# Side-chain replacements in a minibinder against a Synechococcus response regulator

The target was a two-component response regulator from an unclassified Synechococcus, or possibly a single domain of that protein.

Target sequence: MLSCDSIQSTKAALMSANPILIVDDDPRIRSALQVELDELGISSCFFDNAFDLIDYASANPSAGIFVDLLLPQMNGIDCVKRLRLLGYKGCVFVCTSLCDGDIKKQALDAGATDYFVKSDLFNDLEKIVSSCFVSA

Starting binder sequence: QYVLSPEDEAQARRVSREYARIAAGEQTRAGFRRFVIDSFVDGRLSLLEYLVLRQLIKAGKRRYLNQ

A model of the two together, with the target as the first chain:
């Protein structure tokens, strides 16, 4: 459990109390995204494997999920399939270092809301994450 | 918490100036930021190098272009 407890319901954060969940097995990526999201004031929880993410999402509310494609044991597309089979209704985005049309199609077919190149996520983070709160 | 030693910061600033020259050949500041992000995601920059470059970009352009 990496940083879920840093989110206390404050008066200013009430409308964004549900965290964005992010799974990526690269600790550099998790740390960098945490810095970015903290500066934006966005509640977030980080996981280094799909199983812990799925367990959390099944038991707790969340505003949306960002799943790295390449994860150990259960890849990001299979993670999306599992989340949808378990009834997760929120936005689920697959993120990868590479732009590949076949992978995008697979992610969407699995039930992902959209697919991002990871650099685009970093570059447009506020805009992308904000869509999770509007669409909910 | 990332507390940089003076040597680590000096190295990161040197990398920043080299990156600025490579990325800023006729490119915008937004283009340089994107190049830094691409380099970090691709593993060409360490977390510390990324964080220092990020901080320099946010603090102002003249610092990381200073000679």
């Amino acid at each position: 459990m990496l940083s879920c407890d840093s989110i206390q319901s404050t008066k200013a954060a009430l409308m964004s109390a549900n965290p964005i969940l992010i799974v990526d097995d690269d600790p550099r990526i998790r740390s960098a995204l945490q810095v970015e999201l903290d500066e934006l004031g966005i509640s977030s929880c980080f996981f280094d494997n799909a199983f812990d993410l799925i367990d959390y999402a099944s038991a707790n509310p969340s505003a949306g999920i960002f799943v790295d494609l390449l994860l150990p044991q259960m890849n990001g597309i299979d993670c999306v399939k599992r989340l949808r089979l378990l009834g997760y209704k929120g936005c689920v985005f697959v993120c990868t270092s590479l732009c590949d049309g076949d992978i995008k199609k697979q992610a969407l077919d699995a039930g992902a809301t959209d697919y991002f190149v990871k650099s685009d996520l970093f570059n447009d983070l506020e805009k992308i994450v904000s869509s999770c709160f509007v669409s909910a | 918490q990332y507390v940089l030693s003076p040597e680590d910061e000096a190295q990161a600033r040197r990398v920043s100036r080299e990156y600025a020259r490579i990325a800023a050949g006729e490119q915008t500041r937004a283009g340089f930021r994107r190049f830094v992000i691409d380099s970090f995601v691709d593993g060409r920059l360490s977390l510390l190098e990324y964080l220092v470059l990020r901080q320099l970009i946010k603090a102002g352009k003249r610092r990381y272009l200073n000679q």

All structures and effects on binding described here were computed, so they are plausible estimates rather than measurements.

## Candidate 1: R33->L

The R33->L variant was predicted to keep about the affinity of the current lead, which at this point was the starting design. In the binder's second helix, R33 had formed hydrogen bonds with the target's N123, including its backbone. Leucine has no side-chain donor, and it only grazed that residue.

Since the loss made little difference, these bonds probably contributed little net energy. Polar groups give up their interactions with water in order to pair with each other, so the gain from pairing can be small. The starting design remained the lead.

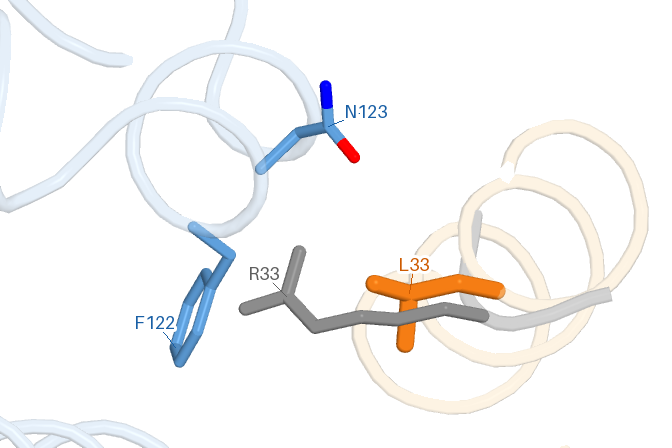
R33->L beside the target's F122 and N123, with the old side chain in gray, the new one in orange and target residues in blue. These views use one predicted model apiece and draw its polar contacts as dashes; the text counts only contacts that most of the models share.

## Candidate 2: K58->R

In a word, the predicted effect of K58->R was neutral. K58, in the binder's third helix, had formed a salt bridge with the target's E39, and arginine did the same. Both side chains carry a positive charge at the end of a long, flexible arm, which probably explained why either could serve this glutamate. The lead kept its lysine.

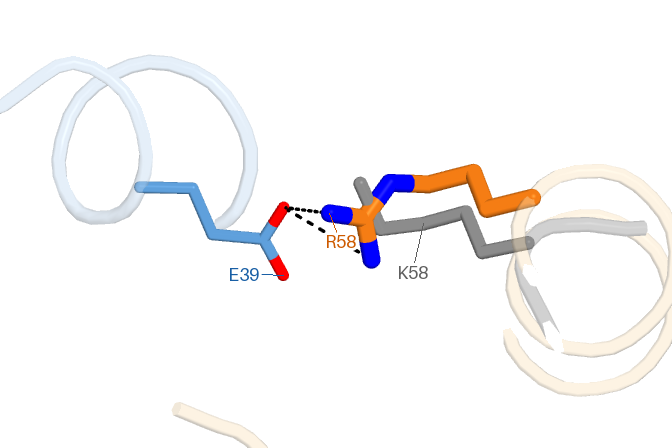
K58->R shown with the target's E39.

## Candidate 3: V41->I

When V41->I was tried, binding to the target held steady in the model. V41, in the second helix, had rested against the target's K118 and F122, where the hydrocarbon stem of a lysine and an aromatic ring offer nonpolar surface. Isoleucine kept the same partners. It shares valine's branched, hydrophobic character and is only one carbon larger, an addition the site apparently accommodated without benefit. The replacement was not carried forward.

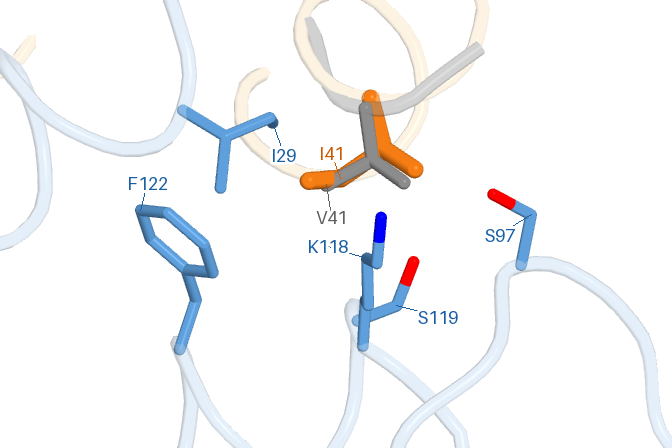
V41->I among the target's I29, S97, K118, S119 and F122.

## Candidate 4: G43->A

For the replacement G43->A, predicted binding was essentially unchanged relative to the current lead. G43 lay in the loop between the binder's second and third helices and made only glancing contact with the target's R28. Alanine was just as peripheral. Loop glycines sometimes adopt backbone angles that other residues tolerate poorly, but the added methyl group brought no evident penalty or reward here. Glycine stayed.

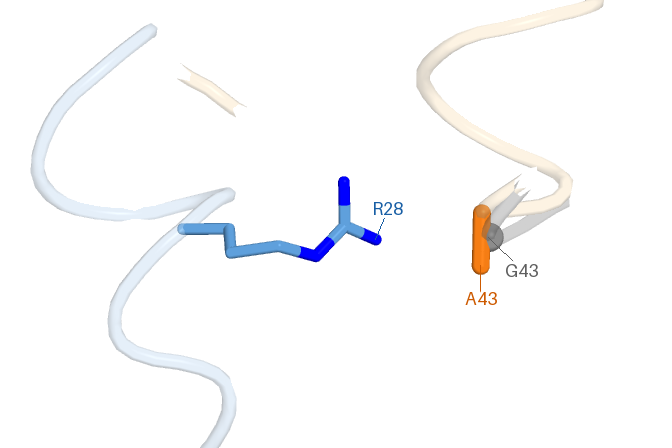
G43->A next to the target's R28.

## Candidate 5: R62->F

The affinity computed for R62->F was an improvement over the current lead. Position 62 lay in a loop near the binder's C-terminus, and neither arginine nor phenylalanine made lasting contact with the target, so the contacts did not explain the gain. Exchanging a charged side chain for an aromatic one may have affected the binder's own conformation, though that was only a possibility. This candidate became the current lead.

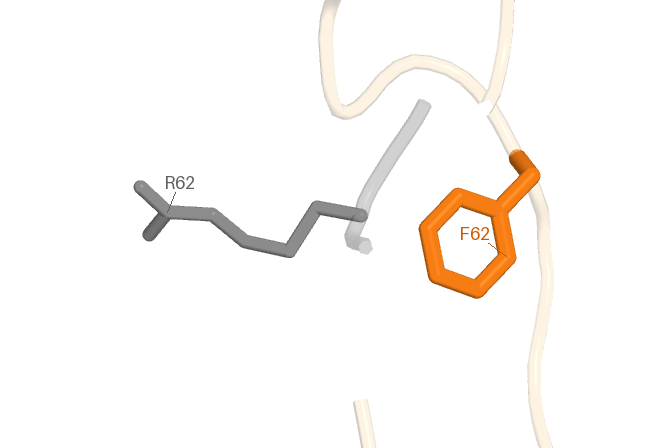
R62->F, with the old binder laid onto the new pose and no target residue close enough to be drawn.

## Candidate 6: Y50->G

The next change to the binder was Y50->G, and the predicted outcome was a large decline in binding. Y50, in the third helix, had lain against the target's A32 and formed a hydrogen bond with its E36. With glycine there, the complex could no longer be modelled with confidence.

Tyrosine suits such a site because its ring can cover a small nonpolar residue while its hydroxyl reaches a carboxylate. Glycine can do neither, and it also tends to destabilize helices. Any of these losses could have contributed, and the replacement was discarded.

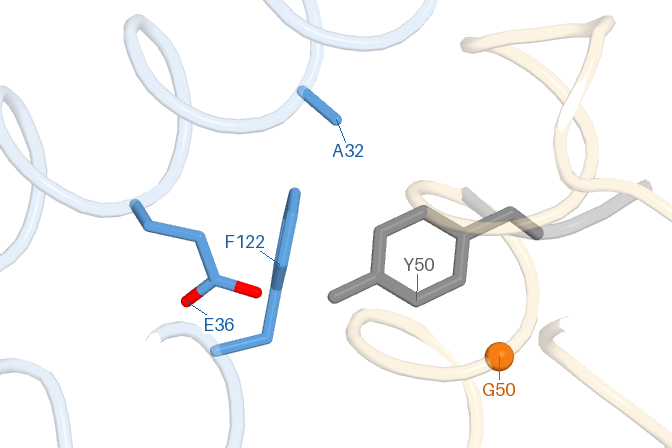
Y50->G, with the variant laid onto the earlier design's pose near the target's A32, E36 and F122.

## Candidate 7: K58->Y

The K58->Y variant was predicted to lose affinity for the target. The lysine's salt bridge with the target's E39 disappeared, and tyrosine found no stable contact in its place. Elsewhere, the binder's L47 lost a contact that it made with the target's R28 in the current lead.

Read alongside the neutral arginine replacement, this result suggested that positive charge was the useful property at position 58. A tyrosine hydroxyl can in principle bond to glutamate, but it did not do so reliably here. The lead was unchanged.

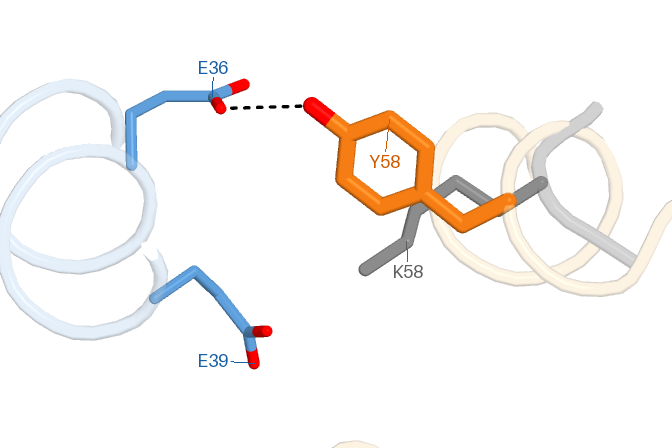
K58->Y shown with the target's E36 and E39.

## Candidate 8: G31->A

Summed up in a word, the prediction for G31->A was better. The binder's position 31, in its second helix, had no persistent contact with the target as either glycine or alanine. The binder's L47 again lost its contact with the target's R28, so that contact was evidently not required for a favorable prediction.

The interface did not account for the gain. Alanine favors helical structure much more than glycine does, however, and it may have steadied the helix that presented the binder's I37, F40 and V41 to the target. This candidate became the current lead, now carrying G31->A/R62->F.

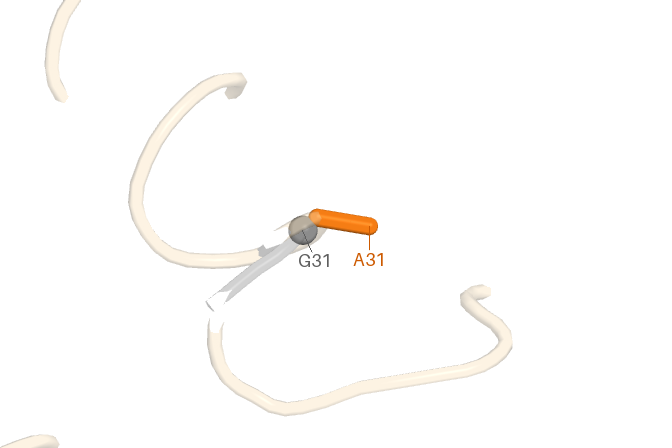
G31->A, with no target residue close enough to be drawn.

## Candidate 9: A20->E

With A20->E, modelled binding to the target dropped. Position 20 lay in the binder's first helix, and neither residue engaged the target consistently. The binder's L47 regained its contact with the target's R28, which offered no explanation for a decline. A larger, charged side chain might have disturbed packing within the binder, but the contacts could not establish that. Alanine was retained.

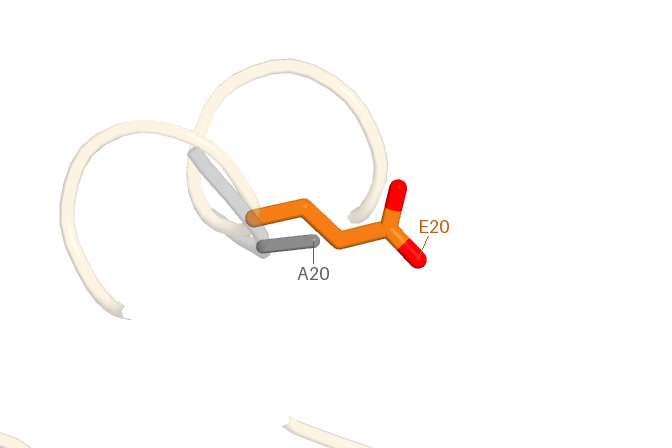
A20->E, at a position with no target residue near enough to appear.

## Candidate 10: V41->W

For V41->W, predicted binding was greatly weakened relative to the current lead. Tryptophan kept valine's contacts with the target's K118 and F122 and also reached its I29 and S119. The binder's Y50 newly touched the target's F122 as well. Meanwhile, the backbone hydrogen bond between the binder's L45 and the target's R28 was lost.

More contact therefore did not mean a better fit. Isoleucine had been tolerated, so the likely problem was bulk: the large, rigid indole may have forced its surroundings to adjust at the expense of that backbone bond. Valine stayed in the lead.

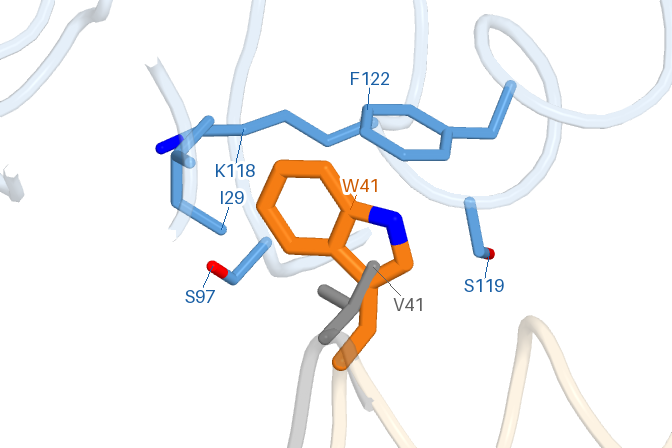
V41->W among the target's I29, S97, K118, S119 and F122.

## Candidate 11: Q1->N

The affinity computed for Q1->N showed no real departure from the current lead. The binder's first residue lay in a terminal loop and formed no sustained contact with the target before or after the replacement. Shortening an amide side chain by one carbon at such a position would be expected to matter little. It was not adopted.

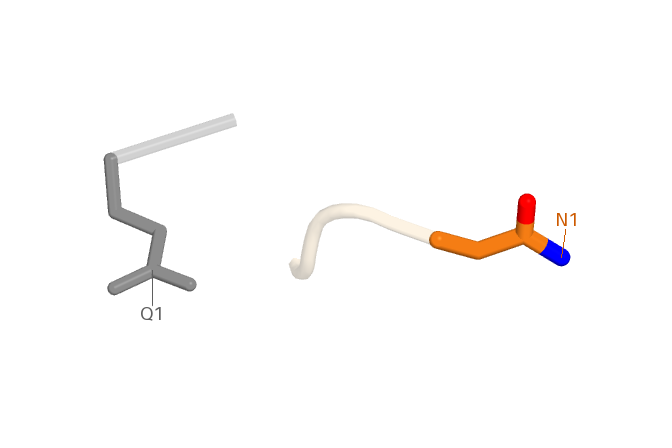
Q1->N, with the old binder laid onto the new pose and no target residue within drawing range.

## Candidate 12: K58->R

The replacement K58->R was made again, this time in the lead carrying G31->A/R62->F, and the predicted outcome was no appreciable change in binding. Arginine once more preserved the salt bridge with the target's E39. The binder's L51 lost its packing against the target's V35, with no evident net cost. The agreement between two backgrounds supported the inference that either basic residue could fill position 58. The lead stayed as it was.

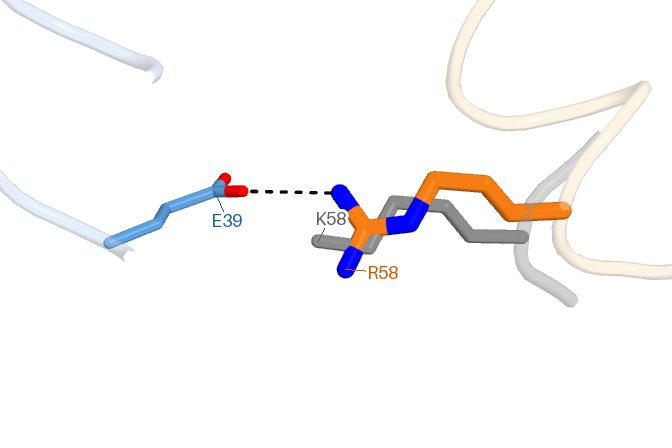
K58->R beside the target's E39.

## Candidate 13: R54->D

The R54->D variant was predicted to lose much of its affinity for the target. From the third helix, R54 had lain along the target's E36 and formed salt bridges with both E36 and E39. Aspartate abolished these interactions and put a negative charge close to E36. The binder shifted on the target, and its R34 no longer packed against the target's N123.

Arginine's long reach and broad, positively charged tip suit a pair of glutamates one helical turn apart. Reversing the charge probably turned attraction into repulsion, although the shorter side chain also gave up packing. The candidate was set aside.

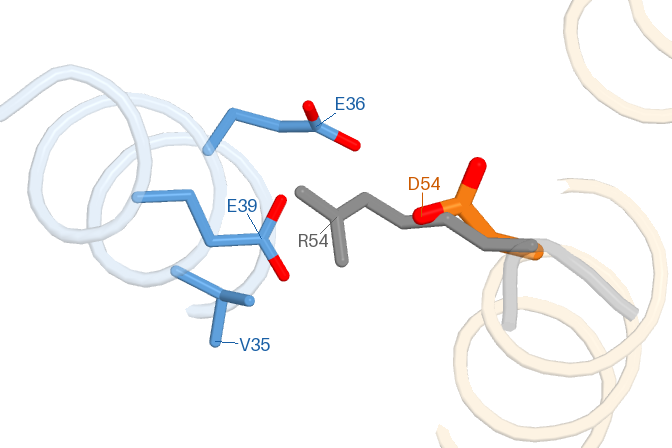
R54->D shown with the target's V35, E36 and E39.

## Candidate 14: L47->F

The one-word prediction for L47->F was neutral. L47, in the third helix, had sat against the target's S31 and A32. Phenylalanine kept these contacts and extended to the target's V35. The small side chains of serine and alanine presumably left room for a larger hydrophobic group, but the extra reach earned no clear advantage. Leucine remained in the lead.

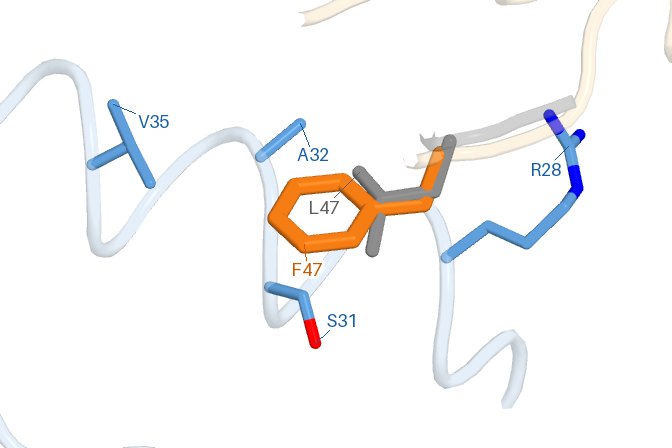
L47->F near the target's R28, S31, A32 and V35.

## Candidate 15: L47->K

When L47->K was tried, binding fell sharply in the model. Lysine still touched the target's S31 but lost leucine's contact with its A32. Because leucine and phenylalanine had performed alike, the position seemed to need hydrophobic cover more than one exact shape. Lysine is narrower, and its charge is costly to remove from water. The target's nearby R28 may also have made a positive charge unwelcome. The replacement was not kept.

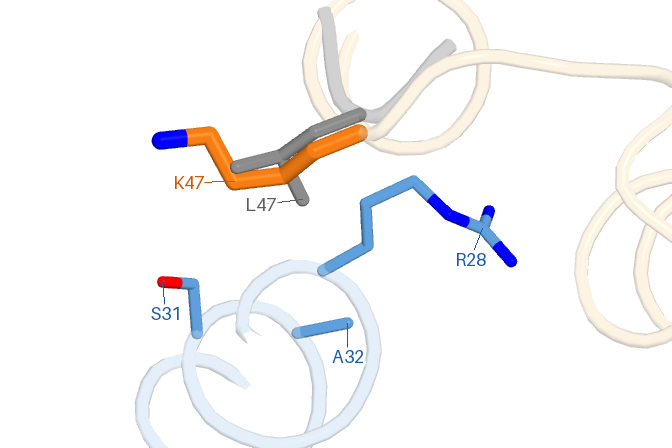
L47->K near the target's R28, S31 and A32.

## Candidate 16: L51->I

For L51->I, the predicted binding was weaker than that of the current lead. L51, in the third helix, had packed against the target's V35, whereas isoleucine scarcely reached it. The two residues are isomers, but isoleucine branches closer to the backbone and is somewhat less favorable in a helix.

Poorer packing was a plausible cause, though perhaps not the whole one, since candidate 12 had lost the same contact without a predicted penalty. The lead kept L51.

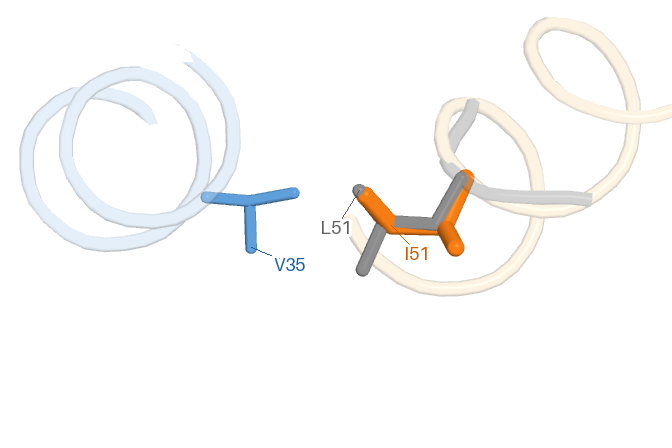
L51->I beside the target's V35.

## Candidate 17: V41->Q

The affinity computed for V41->Q was a steep decline from the current lead. Valine had nestled against the target's K118 and F122, but the glutamine variant yielded no reliable bound arrangement, so its contacts could not be interpreted.

A polar amide is generally a poor match for a nonpolar site unless it finds hydrogen-bonding partners. Together, the replacements at position 41 suggested requirements for both chemistry and size: valine and isoleucine fitted, tryptophan was probably too large, and glutamine was probably too polar. Valine was retained.

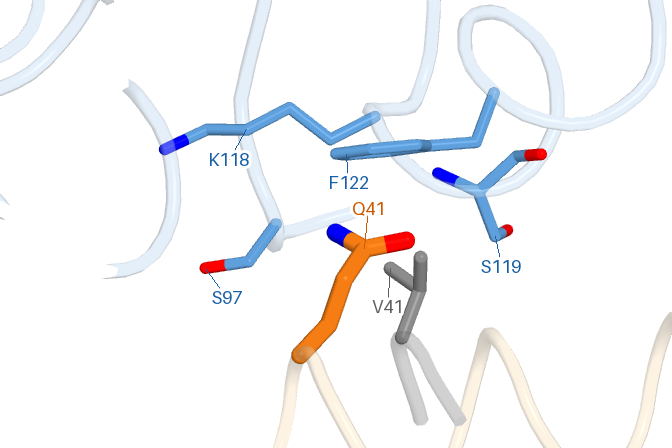
V41->Q among the target's S97, K118, S119 and F122.

## Candidate 18: R33->H

The binder was next given R33->H, and the predicted outcome was a decline in binding. Histidine lost the arginine's hydrogen bonds to the target's N123 and merely brushed that residue. The neighboring binder residue, R34, also stopped packing against N123.

The missing hydrogen bonds were an incomplete explanation, because leucine had lost them too with little predicted effect. Histidine's weaker preference for helices or the disturbance of R34 may have made the difference. The comparison was imperfect, as leucine had been tried in the starting design. The lead kept R33.

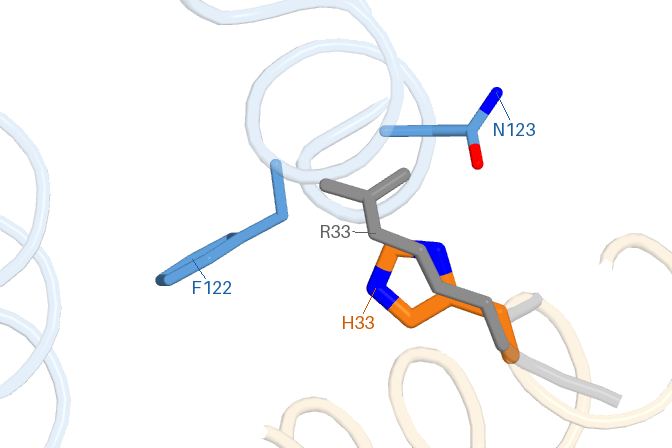
R33->H beside the target's F122 and N123.

## Candidate 19: Y50->K

The Y50->K variant was predicted to lose a great deal of affinity for the target. Tyrosine had covered the target's A32 and bonded to its E36, and with lysine the model found no convincing way to seat the binder.

Lysine might have been expected to pair with E36, and it is far more comfortable in a helix than glycine. That both replacements fared so poorly suggested a need for tyrosine's own shape and chemistry, although neither separated the role of the ring from that of the hydroxyl. Tyrosine stayed.

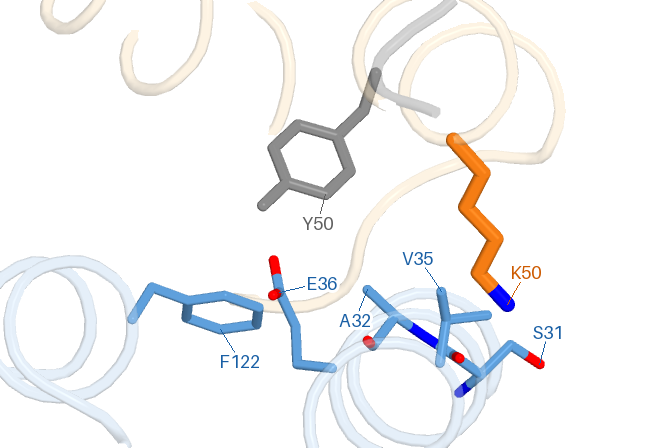
Y50->K, with the variant laid onto the earlier design's pose near the target's S31, A32, V35, E36 and F122.

## The final design and what the predictions favored

The best design overall was candidate 8, carrying G31->A/R62->F. It was predicted to bind far better than the starting design, and its interface was modelled with confidence. Neither replacement made steady contact with the target, and the interface remained almost the same as at the start.

Final binder sequence: QYVLSPEDEAQARRVSREYARIAAGEQTRAAFRRFVIDSFVDGRLSLLEYLVLRQLIKAGKFRYLNQ

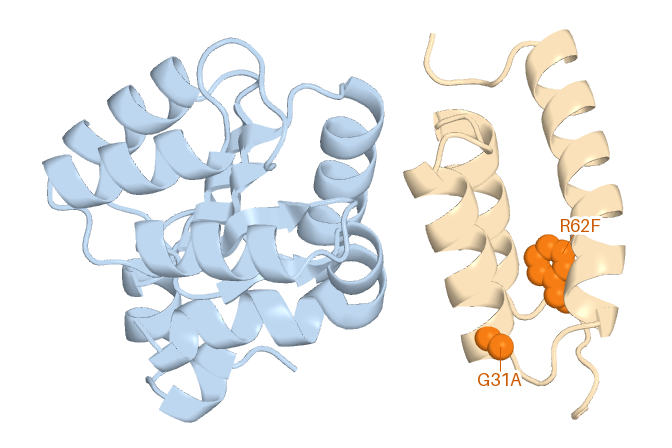
The final complex, with the target in pale blue, the binder in pale orange and the side chains that differ from the start as orange spheres.

The binder's second and third helices carried the interface, meeting a helical surface of the target. At its nonpolar center, the predictions favored a compact hydrophobic residue, valine or isoleucine, at binder position 41 against the target's K118 and F122. They favored tyrosine at 50 against the target's A32 and E36, leucine or phenylalanine at 47 over its S31 and A32, and leucine over isoleucine at 51 against its V35.

The target's acidic E36 and E39 were best met with positive charge, from arginine at binder position 54 and lysine or arginine at 58. Near the target's N123, position 33 accepted arginine or, in the starting design, leucine.

Other binder residues persisted at the interface but were never replaced, so their importance went untested. I37 lay against the target's S119, F122 and N123, and F40 against its R28, I29, A32 and F122. R34 formed a salt bridge with the target's D120, D38 bonded to its S119, and F40 and L45 made backbone hydrogen bonds to its R28.

Away from the interface, the predictions favored alanine at binder positions 20 and 31 and phenylalanine at 62, possibly through effects on the binder's fold. At the interface, they argued against a bulky or polar residue at 41, lysine at 47, histidine at 33, giving up the tyrosine at 50 or the positive charge at 58, and placing an acidic side chain opposite the target's glutamates.